# Substitutions in a helical minibinder against Ezakiella Prp

A loop tyrosine stands at the edge of a largely helical surface on the target, the ribosomal-processing cysteine protease Prp from Ezakiella. The sequence used here may represent one domain of the protein. The binder is a 67-residue miniprotein with two helices.

Target sequence: MIVVTLFKNEKGFYGFRSQGHAGYDDYGKDIVCAAVSVLTHTVYRSAIVNCQLKKGDYTEKMIEDDDESLMEFISKVQSDDLDLIMRTLLEGVKSLVESYGQFVRLEMEE

Starting binder sequence: MSSSSSRVSLLLRIFAAIRDASRPLLRRFRRRGDDEAARQFAQVFDPVLRHFRRYFRRILDDDDDDD

Predicted complex (target, then binder):
Amino acid sequence: MIVVTLFKNEKGFYGFRSQGHAGYDDYGKDIVCAAVSVLTHTVYRSAIVNCQLKKGDYTEKMIEDDDESLMEFISKVQSDDLDLIMRTLLEGVKSLVESYGQFVRLEMEE
Amino acid sequence: MSSSSSRVSLLLRIFAAIRDASRPLLRRFRRRGDDEAARQFAQVFDPVLRHFRRYFRRILDDDDDDD
């Protein structure tokens, strides 16, 4: 199962974590994992480019091995654009959960 | 209302980037001759793209409904 967590506070959404590596069906799991990965990597790059984030404005953690997959991005700088970009990830993951809720779960963390 | 127009432009760039990011993956499957994997990925991802189009309409309608 993949768990996508959106980080938010009273100023809006400012980051995300995608965690999970379920090992029961390579073929089906690759498809859902690929869709999540496209969403998360695109939103990550869009946040940096469109919010003009510099080195030091955000933290990131990426783990990729056979037993664990983790991608985490947390911006120290908040803006309406960053909030909108993170909300776009939220809406994309909601769509996957509607169709593939056995493989993808959405959470929010303050 | 430049903030409203700025938000639409940003959403369109994000949508285009997401759509474009999926194309190299589909080409990789097709180059390998793995047409079934390519079809299954499109079946997973097409509903996501349709949802983004609906999401954009809701944002545009919210900005315009006050008129």

All structures and changes in binding are computational predictions, and none is confirmed by measurement. Each design is built from, and compared with, the best design so far, called the reference. Substitutions are always in the binder, and target residues are identified as such. The first reference is the starting sequence, whose position on the target cannot be modelled with confidence.

## Ile14Tyr

Ile14Tyr, in the first helix, is predicted to impair binding. It exchanges a branched aliphatic side chain for a larger aromatic one bearing a hydroxyl. Neither version adopts a reliable pose, so the result cannot be traced to particular contacts. Ile14 stays.

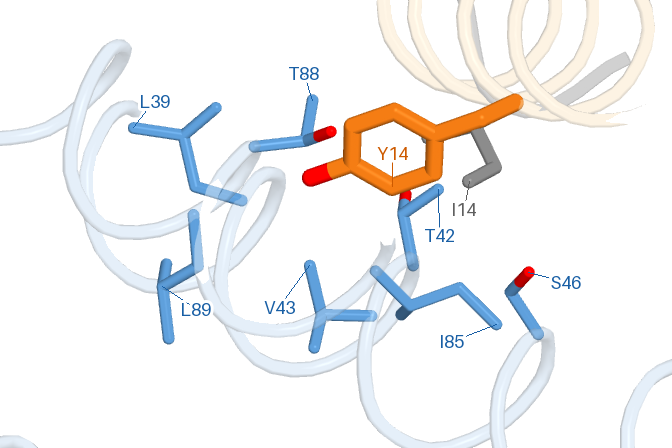
Ile14Tyr near target Leu39, Thr42, Ile85 and Thr88, with the old side chain gray, the new one orange and target residues blue, as in all close-ups. The close-ups each come from a single predicted structure, whose polar contacts are dashed; only those that persist from model to model count as bonds in the text.

## Ile14Thr + Val48Ile

With Ile14Thr + Val48Ile, predicted binding is essentially unchanged. Position 14 becomes smaller and more polar, while position 48, in the second helix, gains a methylene group. The pose remains uncertain, leaving open whether both changes are neutral or offset each other. Neither is carried forward from this design.

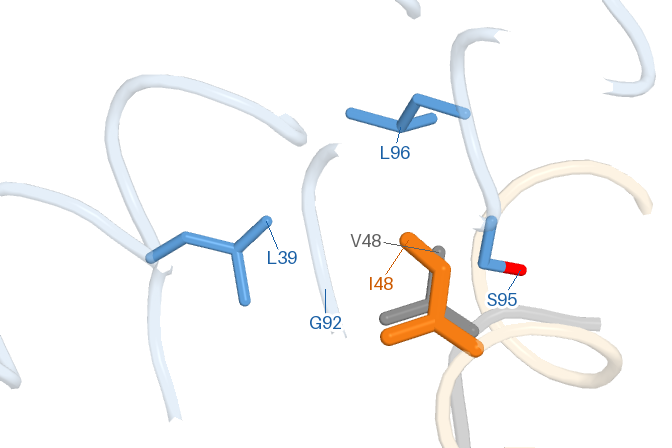
Val48Ile beside target Leu39, Gly92, Ser95 and Leu96.

## Glu36Phe + Val48Gly

The Glu36Phe + Val48Gly design is predicted to bind worse. Within the second helix, an acidic residue becomes aromatic and a hydrophobic side chain is removed. Glycine generally destabilizes helices, which may contribute, but there is no dependable interface from which to assign a cause. The reference is retained.

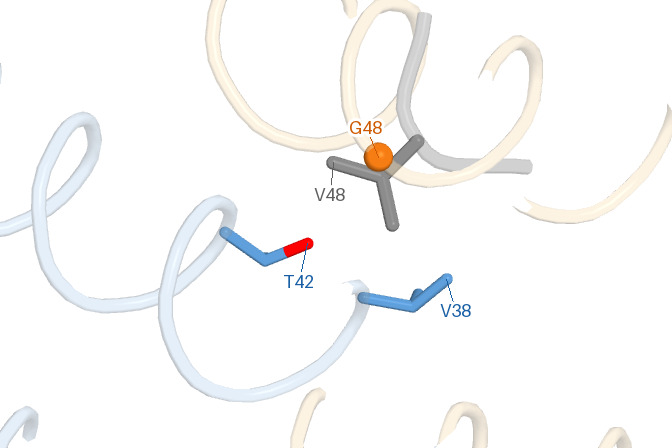
Val48Gly with target Val38 and Thr42, the old binder superimposed on the new pose.

## Glu36Asn + Phe41Tyr + Val48Phe

Glu36Asn + Phe41Tyr + Val48Phe is predicted to be deleterious. The substitutions remove a charge, add a hydroxyl and introduce a bulky ring, all in the second helix. Placement on the target is again unreliable, so contacts offer no explanation. The starting sequence remains the reference.

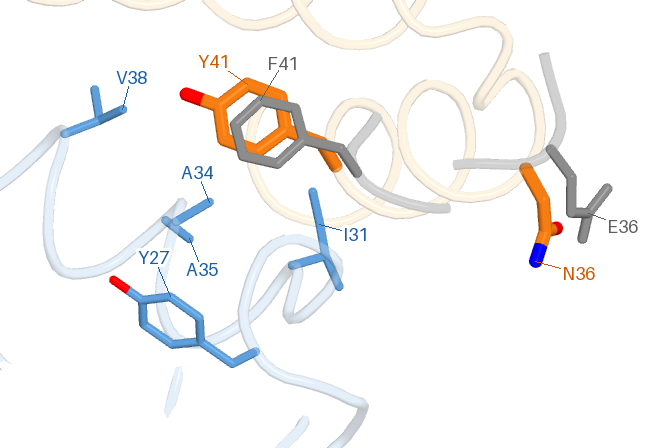
Phe41Tyr and Glu36Asn with target Tyr27, Ile31, Ala34, Ala35 and Val38.

## Pro47Arg

Pro47Arg is predicted to improve binding. The binder now takes up a well-defined pose, in which Arg47 forms a hydrogen bond with target Ser99. Proline lacks the backbone amide hydrogen that a regular helix needs, so removing it from the second helix may matter as much as the new bond, or more. This design becomes the reference.

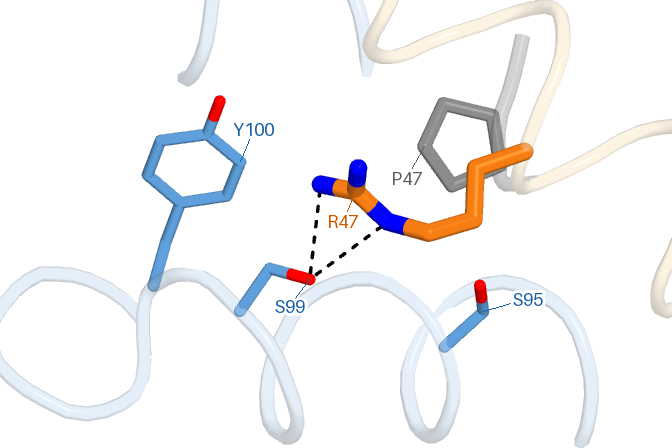
Pro47Arg near target Ser95, Ser99 and Tyr100.

## Leu25Ser

Predicted binding is improved by Leu25Ser. In the first helix, Leu25 rests against target Ala34 and Val38, whereas serine only grazes them. Reduced contact does not in itself explain a gain. One possibility is that leucine crowds this spot and a smaller residue lets the helix settle more comfortably. Ser25 is carried forward.

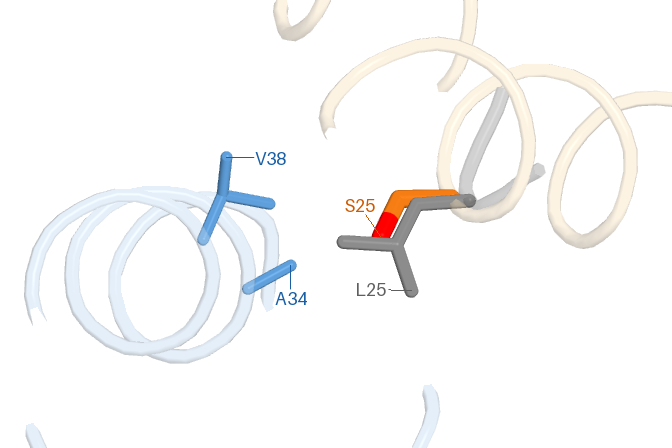
Leu25Ser opposite target Ala34 and Val38.

## Leu60Ala

Leu60Ala is predicted to be neutral. At this position, late in the second helix, neither leucine nor alanine makes lasting contact with the target. Both favor helical structure, which may be why the smaller residue is tolerated. The reference keeps Leu60.

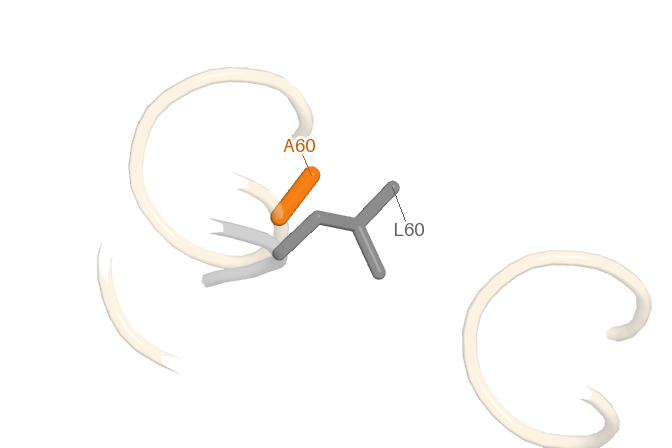
Leu60Ala, with no target residue close enough to be drawn.

## Ala21Gly + Phe29Ser + Phe52Tyr

Ala21Gly + Phe29Ser + Phe52Tyr is predicted to bind far worse, and the model loses its well-defined pose. In the reference, Ala21 of the first helix lightly contacts target Val38 and Thr42, and Phe29 lies against target Lys29, Ile31 and Ala34. In the second helix, Phe52 covers target Leu39, Thr88, Glu91 and Gly92.

A more flexible helix, a missing aromatic contact or a poorly accommodated hydroxyl could each be costly, but their effects cannot be separated. All three substitutions are discarded.

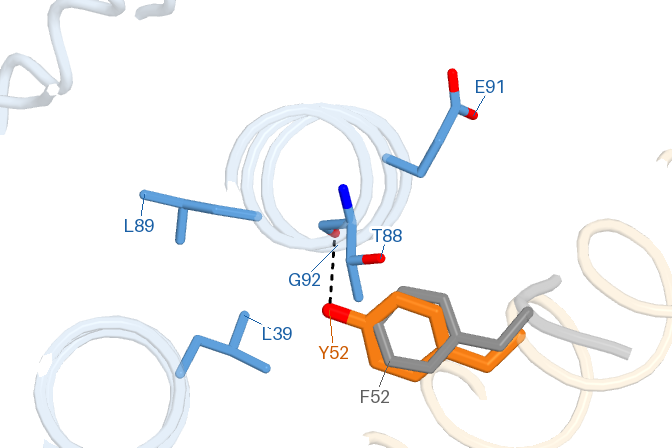
Phe52Tyr among target Leu39, Thr88, Leu89, Glu91 and Gly92.

## Phe45Val + Val48Ser

Predicted binding is reduced with Phe45Val + Val48Ser. Phe45 sits against target Ala35, Val38 and Leu39, but valine keeps no stable contact. Val48 meets target Leu96, while serine merely brushes target Ser95. Elsewhere, binder Ile18 loses target Leu39 and binder Gln40 loses its hydrogen bond to target Tyr24, although binder Phe56 picks up target Leu84.

Together, the smaller side chains probably leave a hydrophobic stretch of the target poorly covered. The pair is not adopted.

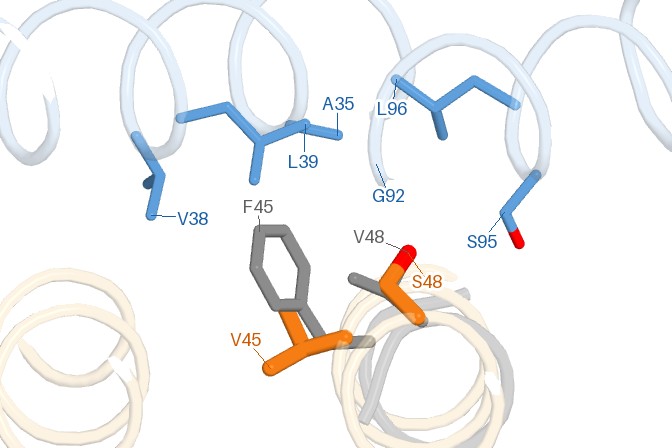
Phe45Val and Val48Ser facing target Ala35, Val38, Leu39, Ser95 and Leu96.

## Leu11Lys

Leu11Lys is predicted to impair binding. Both side chains reach target Leu84 from the first helix, so the contacts alone do not distinguish them. Lysine can offer its aliphatic stem, but it also brings a charge next to a nonpolar residue and is plausibly a poorer partner than leucine. Leu11 is retained.

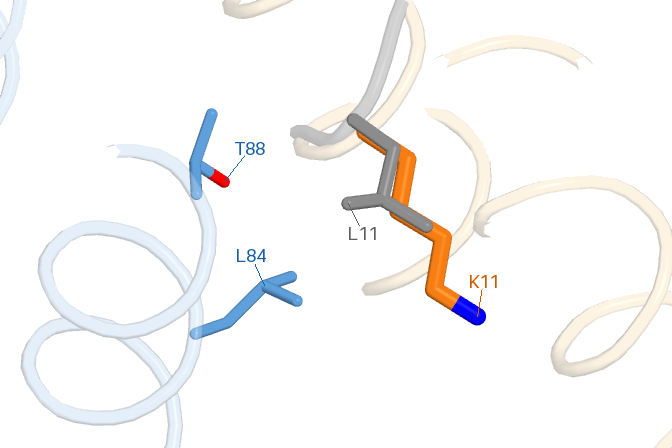
Leu11Lys near target Leu84 and Thr88.

## Val48Ile + Tyr55Phe

The Val48Ile + Tyr55Phe design is predicted to bind better. Ile48 preserves the contact with target Leu96 and extends to target Leu39, which binder Phe52 no longer touches. Farther along the second helix, Tyr55 lies against target Glu91, and Phe55 meets both that residue and target Arg87, presumably along their aliphatic portions.

Fuller nonpolar packing is a reasonable explanation, though neither substitution can be credited alone. The earlier neutral design containing Val48Ile had a different partner substitution and an uncertain pose. Both changes enter the reference.

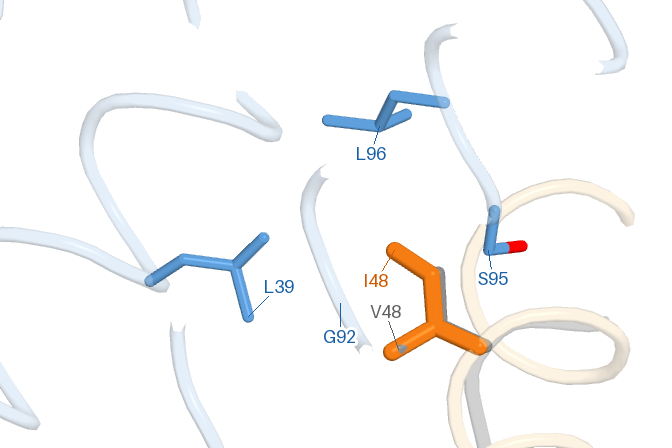
Val48Ile with target Leu39, Gly92, Ser95 and Leu96.

## Ala21Val

Ala21Val is predicted to be strongly deleterious. Alanine only skims target Val38 and Thr42, whereas valine presses against both. Binder Ser22 also comes against target Val38, but binder Ile18 loses target Leu39.

The added contact may reflect crowding: a β-branched side chain in a narrow gap could shift the first helix, and valine is also less favorable in helices than alanine. Ala21 stays.

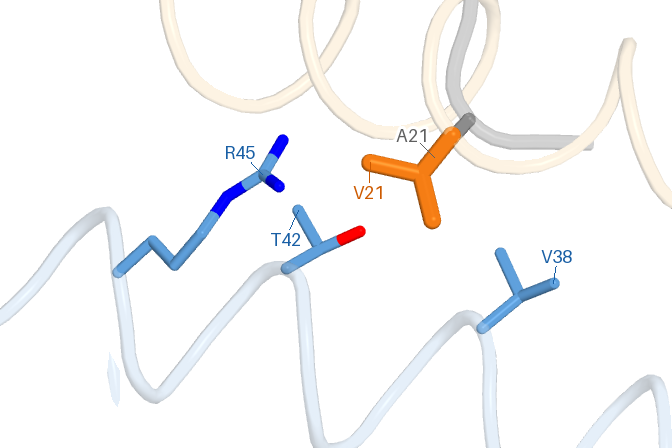
Ala21Val opposite target Val38, Thr42 and Arg45.

## Phe52Leu

Phe52Leu is predicted to be beneficial. Leucine maintains the contacts with target Thr88 and Glu91 and gives up the one with target Gly92. The contacts do not account directly for the gain, but a more compact hydrophobic side chain may fit this part of the target helix better than a rigid ring. The design becomes the reference.

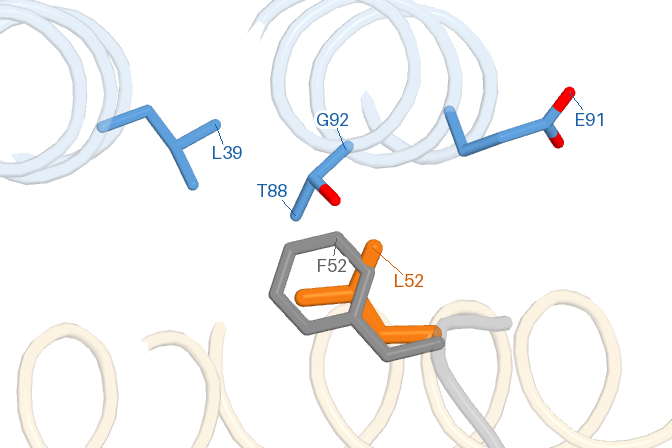
Phe52Leu near target Leu39, Thr88, Glu91 and Gly92.

## Leu52Thr

With Leu52Thr, predicted binding is reduced. Threonine loses target Glu91 and retains only a marginal contact with target Thr88. It is shorter, more polar and less suited to a helix than leucine. Taken with the preceding design, this suggests that position 52 prefers a nonpolar side chain of intermediate size. Leu52 is kept.

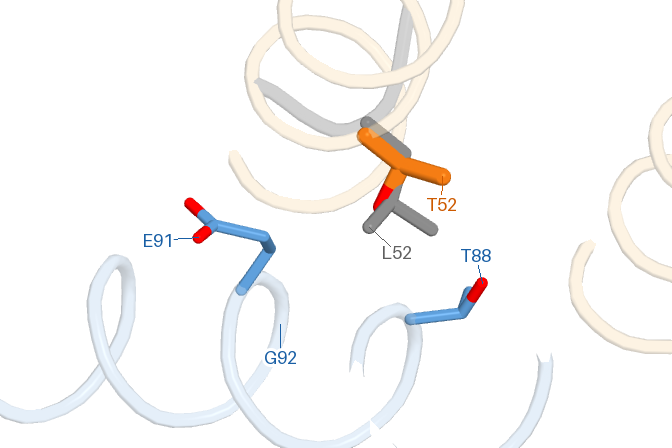
Leu52Thr beside target Thr88, Glu91 and Gly92.

## Ser22Gly + Val44Leu

Ser22Gly + Val44Leu leaves predicted binding about the same. Position 22, in the first helix, makes only slight contact with target Val38 before and after. In the second helix, Val44 touches target Tyr100, while Leu44 also reaches target Ile31, Ala35 and Leu96. Binder Phe45 meanwhile loses target Ala35.

The wider reach of leucine may be offset by that loss or by the flexibility of glycine, or it may simply add little. The reference does not change.

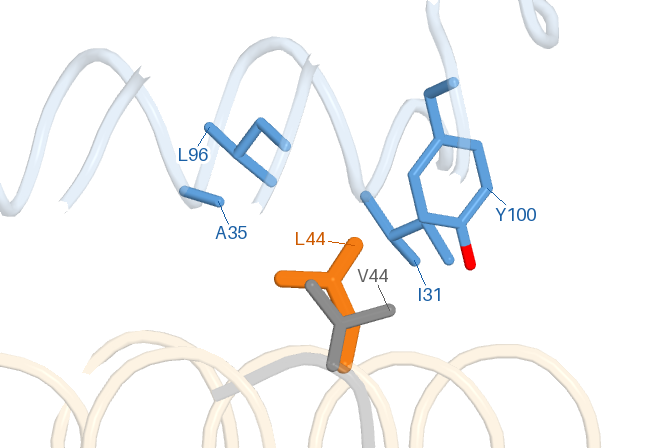
Val44Leu among target Ile31, Ala35, Leu96 and Tyr100.

## Arg7Lys + Asp34Tyr + Val44Leu

Arg7Lys + Asp34Tyr + Val44Leu is predicted to improve binding. Lys7, in the first helix, meets target Leu84 as arginine does. In the loop between the helices, Asp34 scarcely reaches target Lys29, whereas Tyr34 lies against it, as an aromatic ring can along a lysine stem. Leu44 again extends from target Tyr100 to target Ile31, Ala35 and Leu96, while binder Gln40 loses contact with target Ile31.

Better packing around the loop and the early second helix may underlie the gain, but no design isolates any of these substitutions. All three are carried forward.

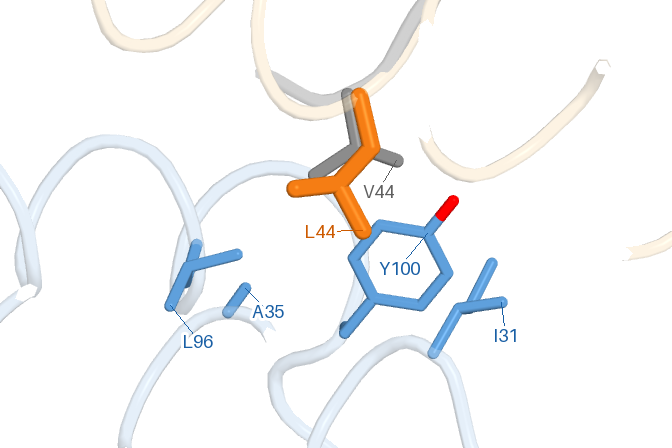
Val44Leu with target Ile31, Ala35, Leu96 and Tyr100.

## Ser6Arg

Ser6Arg is predicted to be neutral. Ser6, near the start of the first helix, has no persistent target partner, while arginine forms a salt bridge with target Asp81. Such a pair at the rim of an interface competes with water and restrains a flexible side chain, which may cancel its benefit. Ser6 remains in the reference.

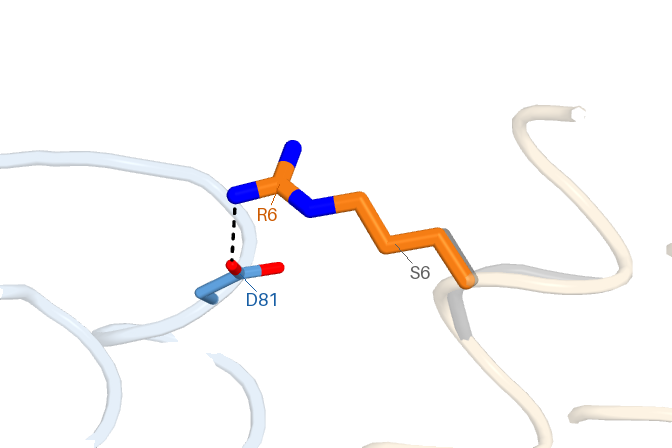
Ser6Arg and target Asp81.

## Val8Leu + Arg28Gln + His51Asp

For Val8Leu + Arg28Gln + His51Asp, predicted binding is essentially unchanged. Positions 8 and 28, in the first helix, make no sustained target contact in either form. His51, in the second, hydrogen-bonds to the side chain and backbone of target Glu91 and rests against target Glu91 and Ser95. Asp51 instead touches and hydrogen-bonds to target Ser95, with its negative charge close to target Glu98. Binder Leu44 also loses target Ala35.

The new hydrogen bond may partly compensate, but the contacts do not fully explain why these changes are tolerated. The substitutions are not adopted.

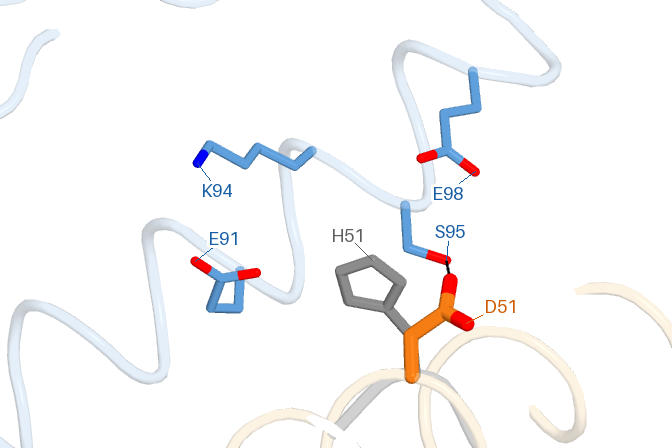
His51Asp near target Glu91, Lys94, Ser95 and Glu98.

## The final design

The best design overall is the reference established by Arg7Lys + Asp34Tyr + Val44Leu. It also carries Leu25Ser, Pro47Arg, Val48Ile, Phe52Leu and Tyr55Phe. It is predicted to bind far better than the starting sequence, and its interface is modelled with confidence.

Final binder sequence: MSSSSSKVSLLLRIFAAIRDASRPSLRRFRRRGYDEAARQFAQLFDRILRHLRRFFRRILDDDDDDD

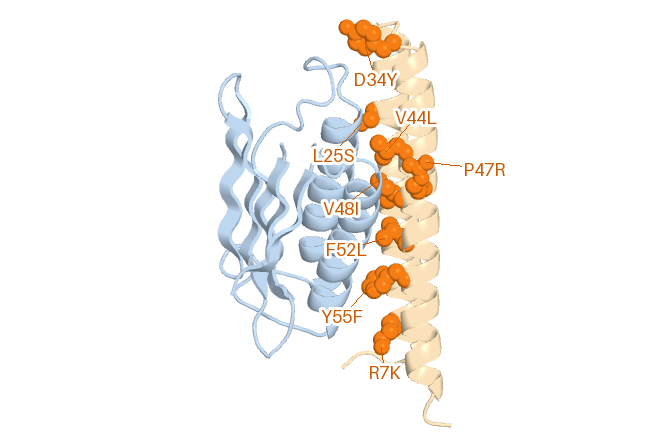
The final complex, with the target pale blue, the binder pale orange and side chains that differ from the start as orange spheres.

## What the predictions favor against Prp

The predictions favor two uninterrupted helices presenting a mostly nonpolar face. On the second helix, binder Phe41, Leu44, Phe45 and Ile48 together cover target Ile31, Ala34, Ala35, Val38, Leu39, Leu96 and Tyr100. Binder Leu52, Phe55, Phe56 and Ile59 continue the interface across target Leu84, Arg87, Thr88 and Glu91. Leucine is preferred to both phenylalanine and threonine at position 52, whereas support for Leu44, Ile48 and Phe55 comes from combined substitutions.

On the first helix, binder Leu10, Ile14 and Ile18 supply aliphatic contacts across target Leu39, Thr42, Leu84, Ile85 and Thr88. Small side chains are favored opposite target Val38, with alanine at binder position 21 and serine at 25. Aromatic binder residues Phe29 and Tyr34 lie against target Lys29.

Hydrogen bonds border this surface, linking binder Ser2, Arg13, Arg32 and His51 to target Asp81, Asn50, the Gly28 backbone and Glu91, respectively. Individual polar contacts appear less decisive: an added salt bridge to target Asp81 brings no predicted gain, and the bond from binder Arg47 to target Ser99 is not among the final design's steady contacts.

The predictions disfavor proline at binder position 47, valine at 21, lysine at 11, threonine at 52, and shrinking positions 45 and 48 together. Overall, they favor side chains sized to the available space over those that simply touch more of the target.